An arginine on one helix of the target, cytidylate kinase from Methanosphaerula palustris, stood out in the binding site: a loop and two helices of the starting 90-residue minibinder converged on it. Every structure and binding outcome described here was predicted by computation, and none was measured.

Target sequence: MRITISGPPGSGTTSLSKHLAAEHNLKLISAGEVFRQLAREKGMDLAAFGELAENDPSIDLMIDARQKQIATEQDDIIVEGRLSGRMVEQADLRIWLNAPLTCRVGRIAFRDSVTCEEEAMTLTREREASEAKRYMMYYQIDISDLSSYHLVLNTERWSVGQLGLIVNCAIAAVRD

Starting binder sequence: MSLEEAYERVIELIEKKGIDRAFRFIKFYVFFNGSPEETAELYKRVQDYMFERGLEEKARKLLIMMGYFSDEVQREVMRHFLKLARRARR

The predicted pose of the binder on its target:
Amino acid sequence: MRITISGPPGSGTTSLSKHLAAEHNLKLISAGEVFRQLAREKGMDLAAFGELAENDPSIDLMIDARQKQIATEQDDIIVEGRLSGRMVEQADLRIWLNAPLTCRVGRIAFRDSVTCEEEAMTLTREREASEAKRYMMYYQIDISDLSSYHLVLNTERWSVGQLGLIVNCAIAAVRD
Amino acid sequence: MSLEEAYERVIELIEKKGIDRAFRFIKFYVFFNGSPEETAELYKRVQDYMFERGLEEKARKLLIMMGYFSDEVQREVMRHFLKLARRARR
Repeated sequence: MRITISGPPGSGTTSLSKHLAAEHNLKLISAGEVFRQLAREKGMDLAAFGELAENDPSIDLMIDARQKQIATEQDDIIVEGRLSGRMVEQADLRIWLNAPLTCRVGRIAFRDSVTCEEEAMTLTREREASEAKRYMMYYQIDISDLSSYHLVLNTERWSVGQLGLIVNCAIAAVRD
Repeated sequence: MSLEEAYERVIELIEKKGIDRAFRFIKFYVFFNGSPEETAELYKRVQDYMFERGLEEKARKLLIMMGYFSDEVQREVMRHFLKLARRARR
């Protein structure tokens, strides 16, 4: 079973990924694990490889390409990431988590310690626009195009446990 | 690498190479450490440095570029930035 989980900041992708991984005994594929694997393959310790990566933006592309390769070669994985649903074409289940901007901003910024909800919303929009521009520039991918996802779920309405129940139903359907 | 060493490296990169190079280092710092707590602390210390020196626009750009990290790190870093920005406006 290969699952991808994607969504904008504050949509709850990390919470759902951890929940499903624990429930289904799936491995979360992380950029850190990929980075360590690449260092080993190049015969470099992590510090030396880190210095290489600091000076060479192509290492970011290698990490992304390796995540795609791992998803092709391994089973029983979850790949969490904004691009994972677009780059892991052979995933059994591609999930997009969404929520209204106001909901996502509320999750990112604490009301009691933040005096301007508008500023938090502006920063969040700018982060998302910057990210969208980078993905179009580097990959020719419009991250707002959700047509490749099998499920699009609203995380404002559902708890992480309820999302897990919904996804469990989809997993059962795929295994049939 | 210690948090203090990582912090000094980030400051050096911001001053000599720019925000994009500093962001790549912070991203890869996670790989060495693997701790969300230390990553959030690194970001918050860098934000403190930048606000103390009137580099608020650079701190804002660094925050805008933040994308890979867990929801918890993003919340802590955003909250801290907004707190500093409010204090700077007083």

That arginine was target Arg127. Binder helices 4 and 5 lay against it and against target Ile108, Glu119, Leu123 and Glu126, while binder helix 2 covered a second patch around target Phe35, Glu54 and Asp60. Each design was made from, and compared with, the best sequence so far, called the parent sequence.

## Design 1

Phe31 to Tyr with Leu82 to Val yielded a binder predicted to grip the target less firmly than the parent sequence. Binder Phe31 had rested on target Ala31, Gly32, Phe35 and Ile63, and binder Leu82 on target Glu119 and Ala120. The variant could not be placed reliably. A hydroxyl may have been costly in that greasy patch, or valine too short, but the edits were not separated.

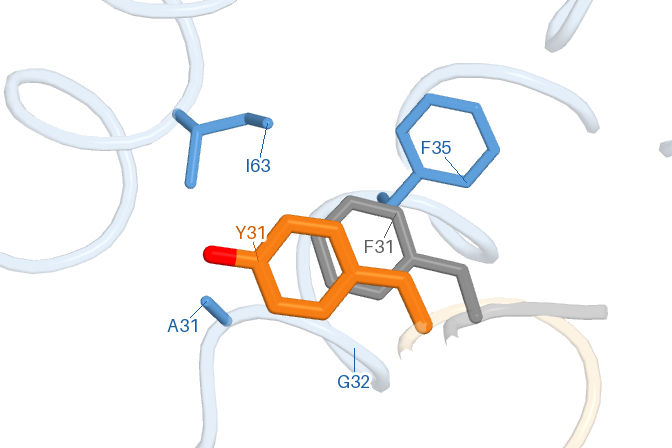
Binder Phe31 to Tyr, with the old side chain gray, the new one orange, and target Ala31, Gly32, Phe35 and Ile63 blue. Here and below, any dashes link polar atoms that lie close in one sampled model; some don't hold up in repeat predictions, and the text doesn't count them.

## Design 2

The bottom line on Ile14 to Leu, Met66 to Leu and Tyr68 to Phe was poorer predicted binding. Of these binder residues, only Met66 had held a steady contact, a backbone hydrogen bond to target Arg127. No dependable complex emerged, and the old contacts did not explain the loss.

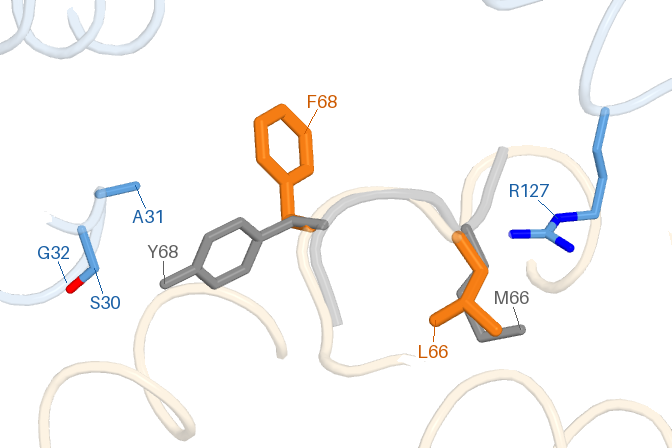
Binder Met66 to Leu and Tyr68 to Phe, with target Ser30, Ala31, Gly32 and Arg127.

## Design 3

Between the parent sequence and the variant with Phe28 to Ala, Ile64 to Val and Gln74 to Glu, the better predicted binder was the variant, slightly. Binder Glu74 turned a hydrogen bond with target Arg127 into a salt bridge and also met target Pro9. Binder Ala28 gave up the ring's packing against target Phe35 and Ile63, while binder Val64 kept the isoleucine's partners. The charge pair plausibly helped, though it was not tested alone. All three edits were carried forward.

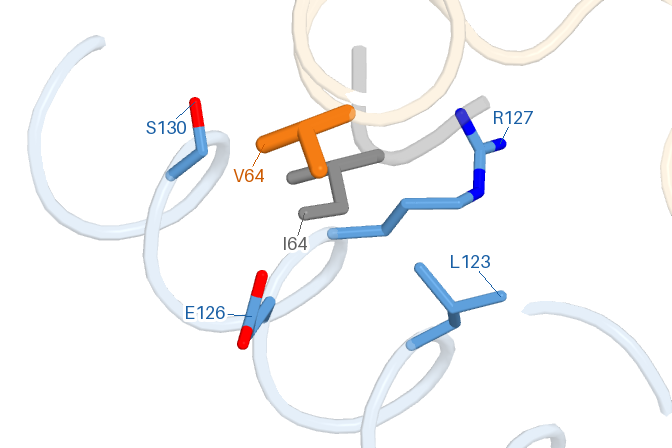
Binder Ile64 to Val, with target Leu123, Glu126, Arg127 and Ser130.

## Design 4

Phe32 to Tyr gave a slightly firmer modelled grip than the parent sequence and was kept. The ring stayed against target Ala39 and Leu46 but left target Phe49. No new hydrogen bond explained the gain; perhaps a partly exposed ring benefited from a polar edge.

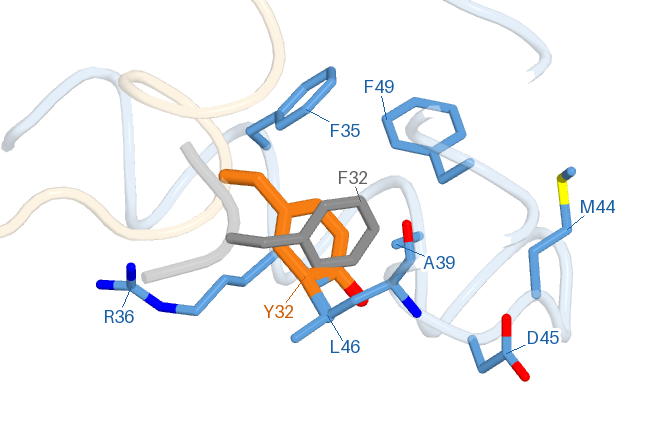
Binder Phe32 to Tyr, with target Phe35, Ala39, Leu46 and Phe49.

## Design 5

The verdict on Ala85 to Arg was improved predicted binding, and the edit was retained. Alanine had only grazed target Glu119, whereas arginine lay along it and formed a salt bridge. Binder Arg79 also gained hydrogen bonds to the backbone of target Arg107 and Ile108. A long, positive side chain probably suited an acid that alanine could hardly reach.

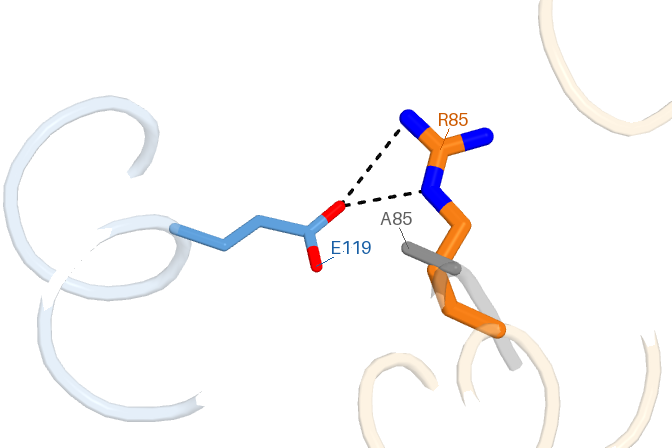
Binder Ala85 to Arg, with target Glu119.

## Design 6

Of the parent sequence and the Tyr32 to His variant, neither was predicted to bind better. Histidine kept target Leu46, added target Phe35 and Ala47, and hydrogen-bonded to the backbone of Leu46 and Ala47. Elsewhere, contacts were both gained and lost. Either polar ring seemed adequate, and tyrosine stayed.

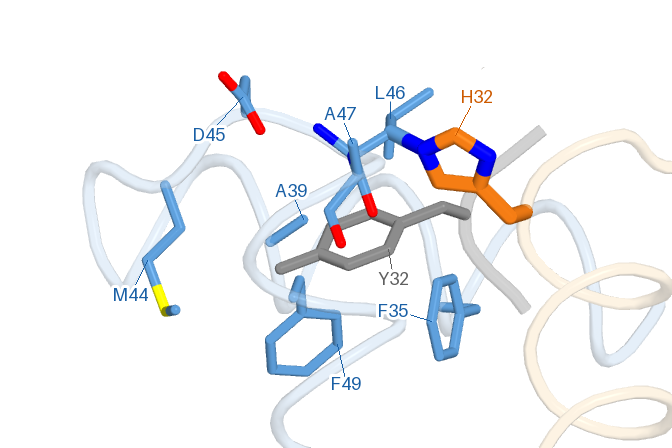
Binder Tyr32 to His, with target Phe35, Leu46 and Ala47.

## Design 7

Asn33 to Asp, Arg60 to Met and Arg79 to Trp produced a binder expected to hold the target far less firmly than the parent sequence. Binder Arg60 had paired with target Glu126, binder Arg79 had bonded to the backbone of target Arg107 and Ile108, and binder Asn33 had skimmed target Arg36. The variant found no convincing position on the target. Removing two positive charges and adding a negative one may have suited this acid-rich site badly, but no single edit could be blamed.

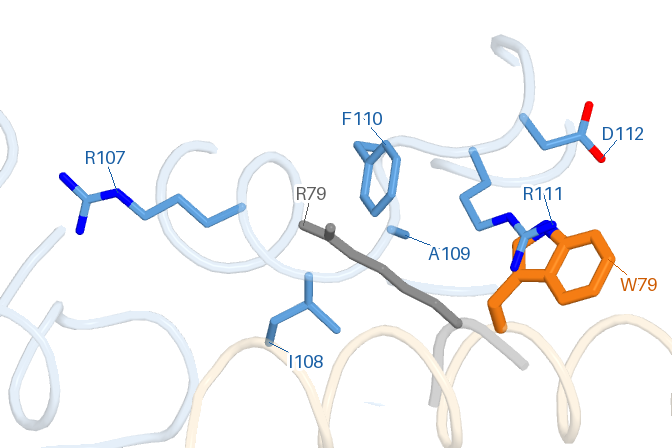
Binder Arg79 to Trp, with the target stretch from Arg107 to Asp112.

## Design 8

For Met78 to His, the bottom line was poorer computed binding. Methionine had nestled against target Ile108 and Leu123. Histidine kept both and even hydrogen-bonded to target Arg127, although binder Tyr68 lost target Pro9 and Thr13. A flexible, nonpolar chain probably fitted between those hydrophobic residues better than a rigid, polar ring.

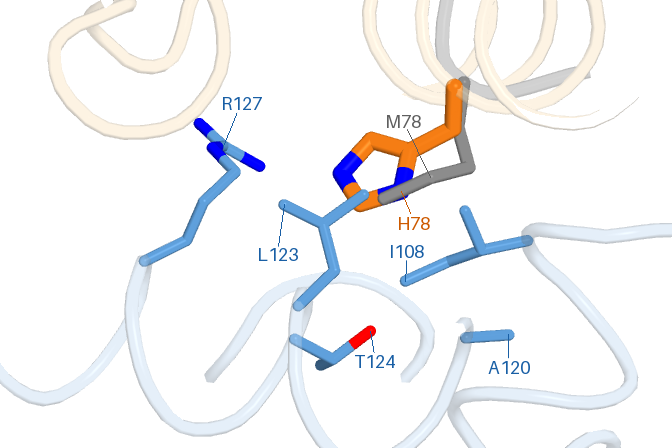
Binder Met78 to His, with target Ile108, Leu123 and Arg127.

## Design 9

Between the parent sequence and the Ala28 to Arg variant, the prediction favored the parent. Alanine had sat against target Gly50; arginine reached target Phe35 and Ala53 and formed a salt bridge with target Asp60. Fitting a bulky, charged group beside a hydrophobic patch may have cost more than the bridge returned.

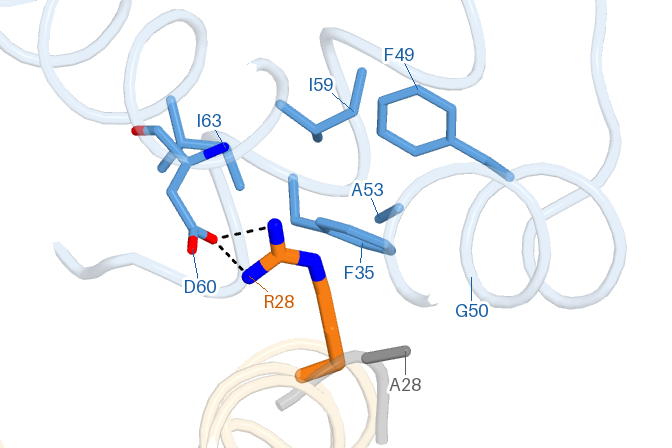
Binder Ala28 to Arg, with target Phe35, Gly50, Ala53 and Asp60.

## Design 10

Arg86 to Glu yielded a binder predicted to grip about as firmly as the parent sequence, and was not kept. Arginine had only brushed target Asp112 and Cys116, and glutamate made no lasting contact. The position seemed too peripheral for even a charge reversal to matter.

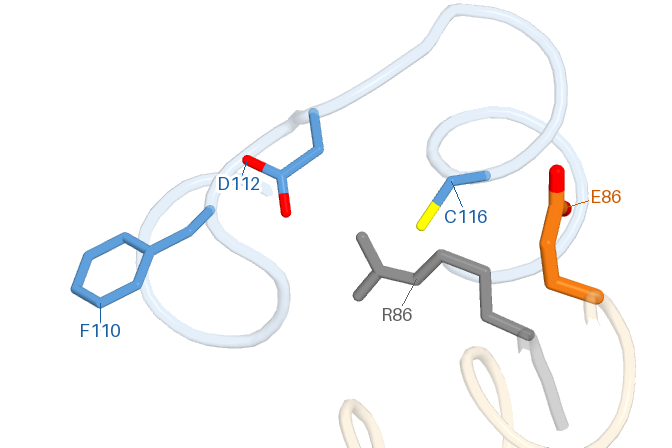
Binder Arg86 to Glu, with target Phe110, Asp112 and Cys116.

## Design 11

The result of Gly67 to Pro with Arg87 to Glu was slightly improved predicted binding, and both edits went forward. Binder position 67 remained at the fringe of target Arg127, and binder position 87 had no steady partner before or after. Proline might have stiffened the loop, but the contacts offered no explanation and neither edit was isolated.

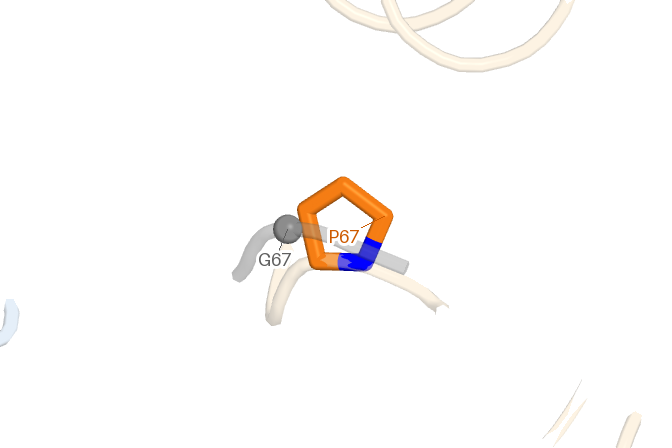
Binder Gly67 to Pro, with no target residue near enough to draw.

## Design 12

Of the parent sequence and the Val64 to Ile variant, neither led in modelled binding, so valine remained. Restoring isoleucine spread the contact from target Glu126 to target Leu123 and Arg127 as well. The extra carbon apparently added little, suggesting that the gain in design 3 had come from its other edits.

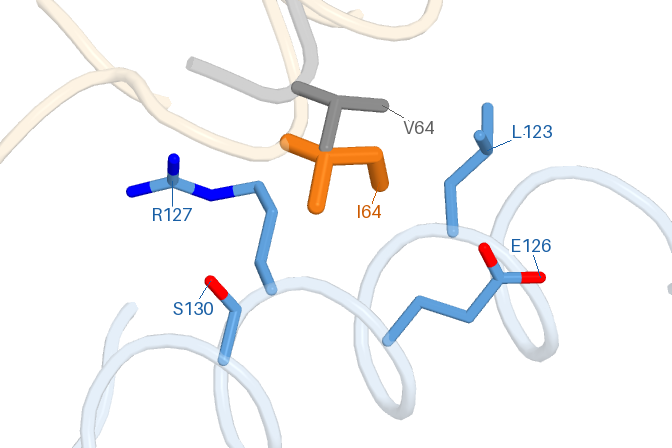
Binder Val64 to Ile, with target Leu123, Glu126 and Arg127.

## Design 13

Ala28 to Asn, Val64 to Ile and Pro67 to Ala gave about the same predicted grip as the parent sequence. Binder Asn28 traded target Gly50 for a hydrogen bond to the backbone of target Ala53. Binder Ile64 added target Arg127, and binder Ala67 scarcely reached target Glu131. A modest, neutral side chain seemed tolerable at binder position 28, although opposing effects could have cancelled. None was kept.

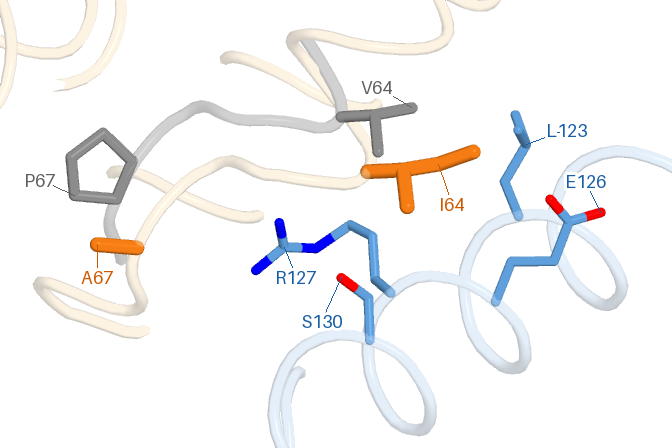
Binder Val64 to Ile and Pro67 to Ala, with target Leu123, Glu126, Arg127 and Ser130.

## Design 14

The bottom line on Ser70 to Asp was essentially unchanged predicted binding, and serine stayed. Aspartate settled against target Thr14, which serine had only approached, but formed no salt bridge. Binder Arg79 meanwhile lost contacts around target Ile108 and Ala109, possibly offsetting any benefit.

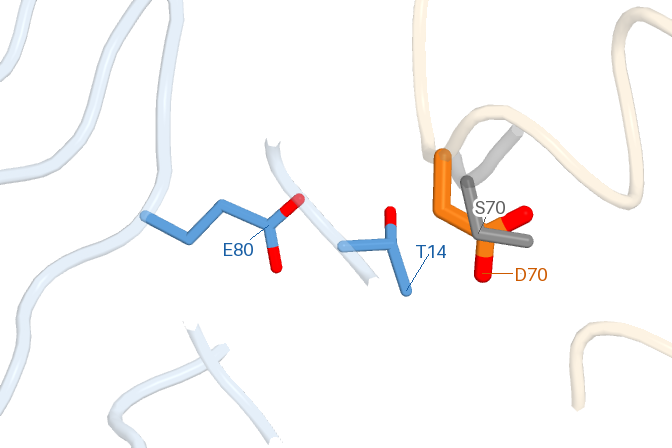
Binder Ser70 to Asp, with target Thr14 and Glu80.

## Design 15

Between the parent sequence and the variant with Arg21 to His and Met65 to Thr, the variant was computed to bind slightly better. Binder His21 lightly touched target Glu54, whereas the parent's arginine had no steady partner. Binder Thr65, like methionine, only skirted target Arg127, Ser130 and Arg134. Such faint contacts did not account for the gain. Both edits were carried forward.

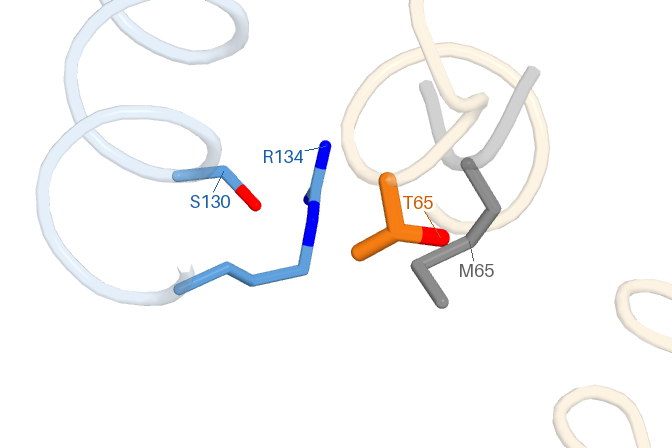
Binder Met65 to Thr, with target Ser130 and Arg134.

## Design 16

His21 to Tyr, Arg24 to Tyr and Lys27 to Asn yielded a binder expected to hold on about as firmly as the parent sequence. Binder Tyr21 hydrogen-bonded to target Glu51. Binder Tyr24 replaced arginine's bonds to the backbone of target Ala53 and Glu54 with bonds to target Glu54 and Asn55. Binder Asn27 lost lysine's salt bridge to target Asp60. Gains and losses may have balanced, and the parent stood.

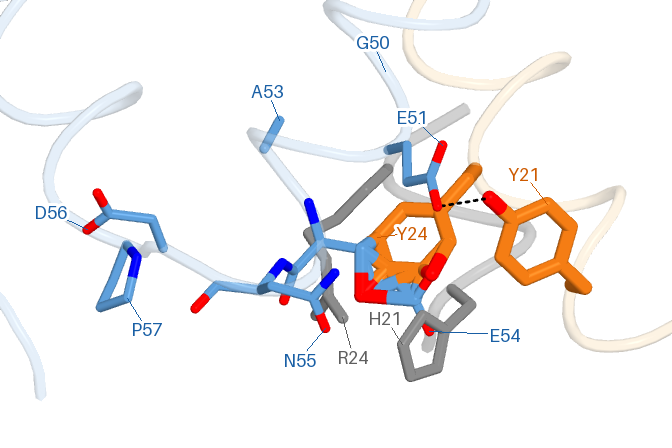
Binder Arg24 to Tyr and His21 to Tyr, with target Gly50, Glu51, Glu54 and Asn55.

## Design 17

The verdict on Phe31 to Leu with Lys58 to Val was little change in predicted binding, and neither was retained. Binder Leu31 kept target Ala31 and Phe35 but no longer reached target Ile63, while binder position 58 remained without a steady contact. Read alongside design 1, this hinted that nonpolar character mattered more at binder position 31 than an aromatic ring.

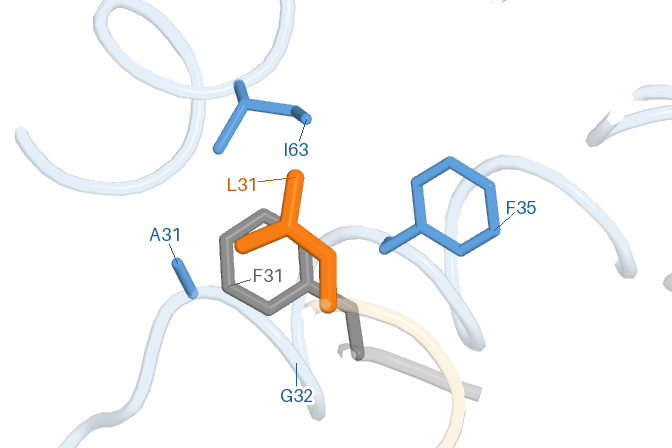
Binder Phe31 to Leu, with target Ala31, Gly32, Phe35 and Ile63.

## Design 18

Of the parent sequence and the variant with Arg24 to Lys and Thr65 to Trp, neither was the better modelled binder, so the parent remained. Binder Lys24 still lay against target Ala53 and Glu54 but lacked arginine's hydrogen bonds to their backbone, which therefore looked dispensable. Binder Trp65, despite its size, merely grazed target Arg127.

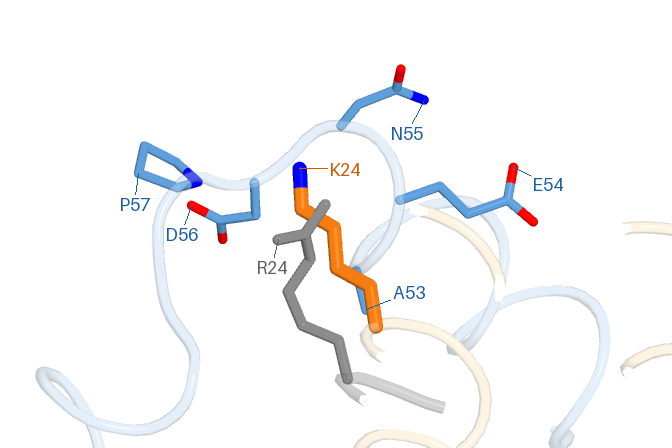
Binder Arg24 to Lys, with target Ala53, Glu54 and Asn55.

## Design 19

Val64 to Ile, made on the updated parent sequence, left the predicted grip about as firm as before and was not kept. Both side chains rested on target Glu126, again suggesting that either branched, nonpolar residue served.

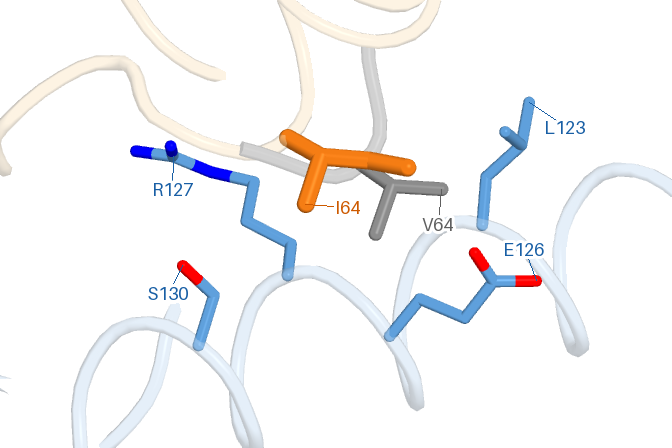
Binder Val64 to Ile, with target Leu123, Glu126, Arg127 and Ser130.

## The resulting binder

The best sequence overall came from design 15: MSLEEAYERVIELIEKKGIDHAFRFIKAYVFYNGSPEETAELYKRVQDYMFERGLEEKARKLLVTMPYFSDEVEREVMRHFLKLRREARR

It carried Arg21 to His, Phe28 to Ala, Phe32 to Tyr, Ile64 to Val, Met65 to Thr, Gly67 to Pro, Gln74 to Glu, Ala85 to Arg and Arg87 to Glu. Mostly slight steps added up to far better predicted binding than the start, although the modelled interface was only moderately certain.

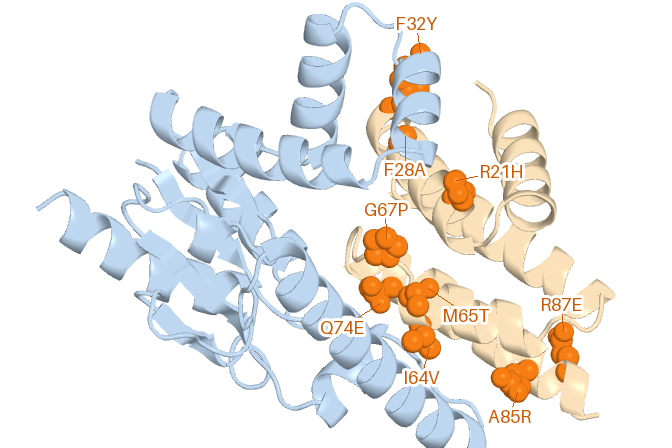
The final complex, with the target pale blue, the binder pale orange, and side chains that differ from the start as orange spheres.

## What the predictions favored

On binder helices 4 and 5, the predictions favored a nonpolar center ringed by complementary charges. Binder Met78 covered target Ile108 and, with binder Leu63 and Phe81, target Leu123. Around them, binder Glu74 paired with target Arg127, binder Arg60 with target Glu126, and binder Arg85 and Arg89 with target Glu119. Arg85 gave the clearest gain from a single edit. Binder position 64 accepted valine or isoleucine.

On binder helix 2, facing the patch around target Phe35 and Leu46, they favored a small, neutral residue at position 28, phenylalanine or leucine at 31, and a polar ring, tyrosine or histidine, at 32.

They disfavored arginine at binder position 28 and histidine at 78, even though each made a new polar contact. Grouped edits also argued, less specifically, against a hydroxyl at binder position 31, a shorter side chain at 82, changing Ile14, Met66 and Tyr68 together, and above all replacing Arg60 and Arg79 while adding an acid at 33.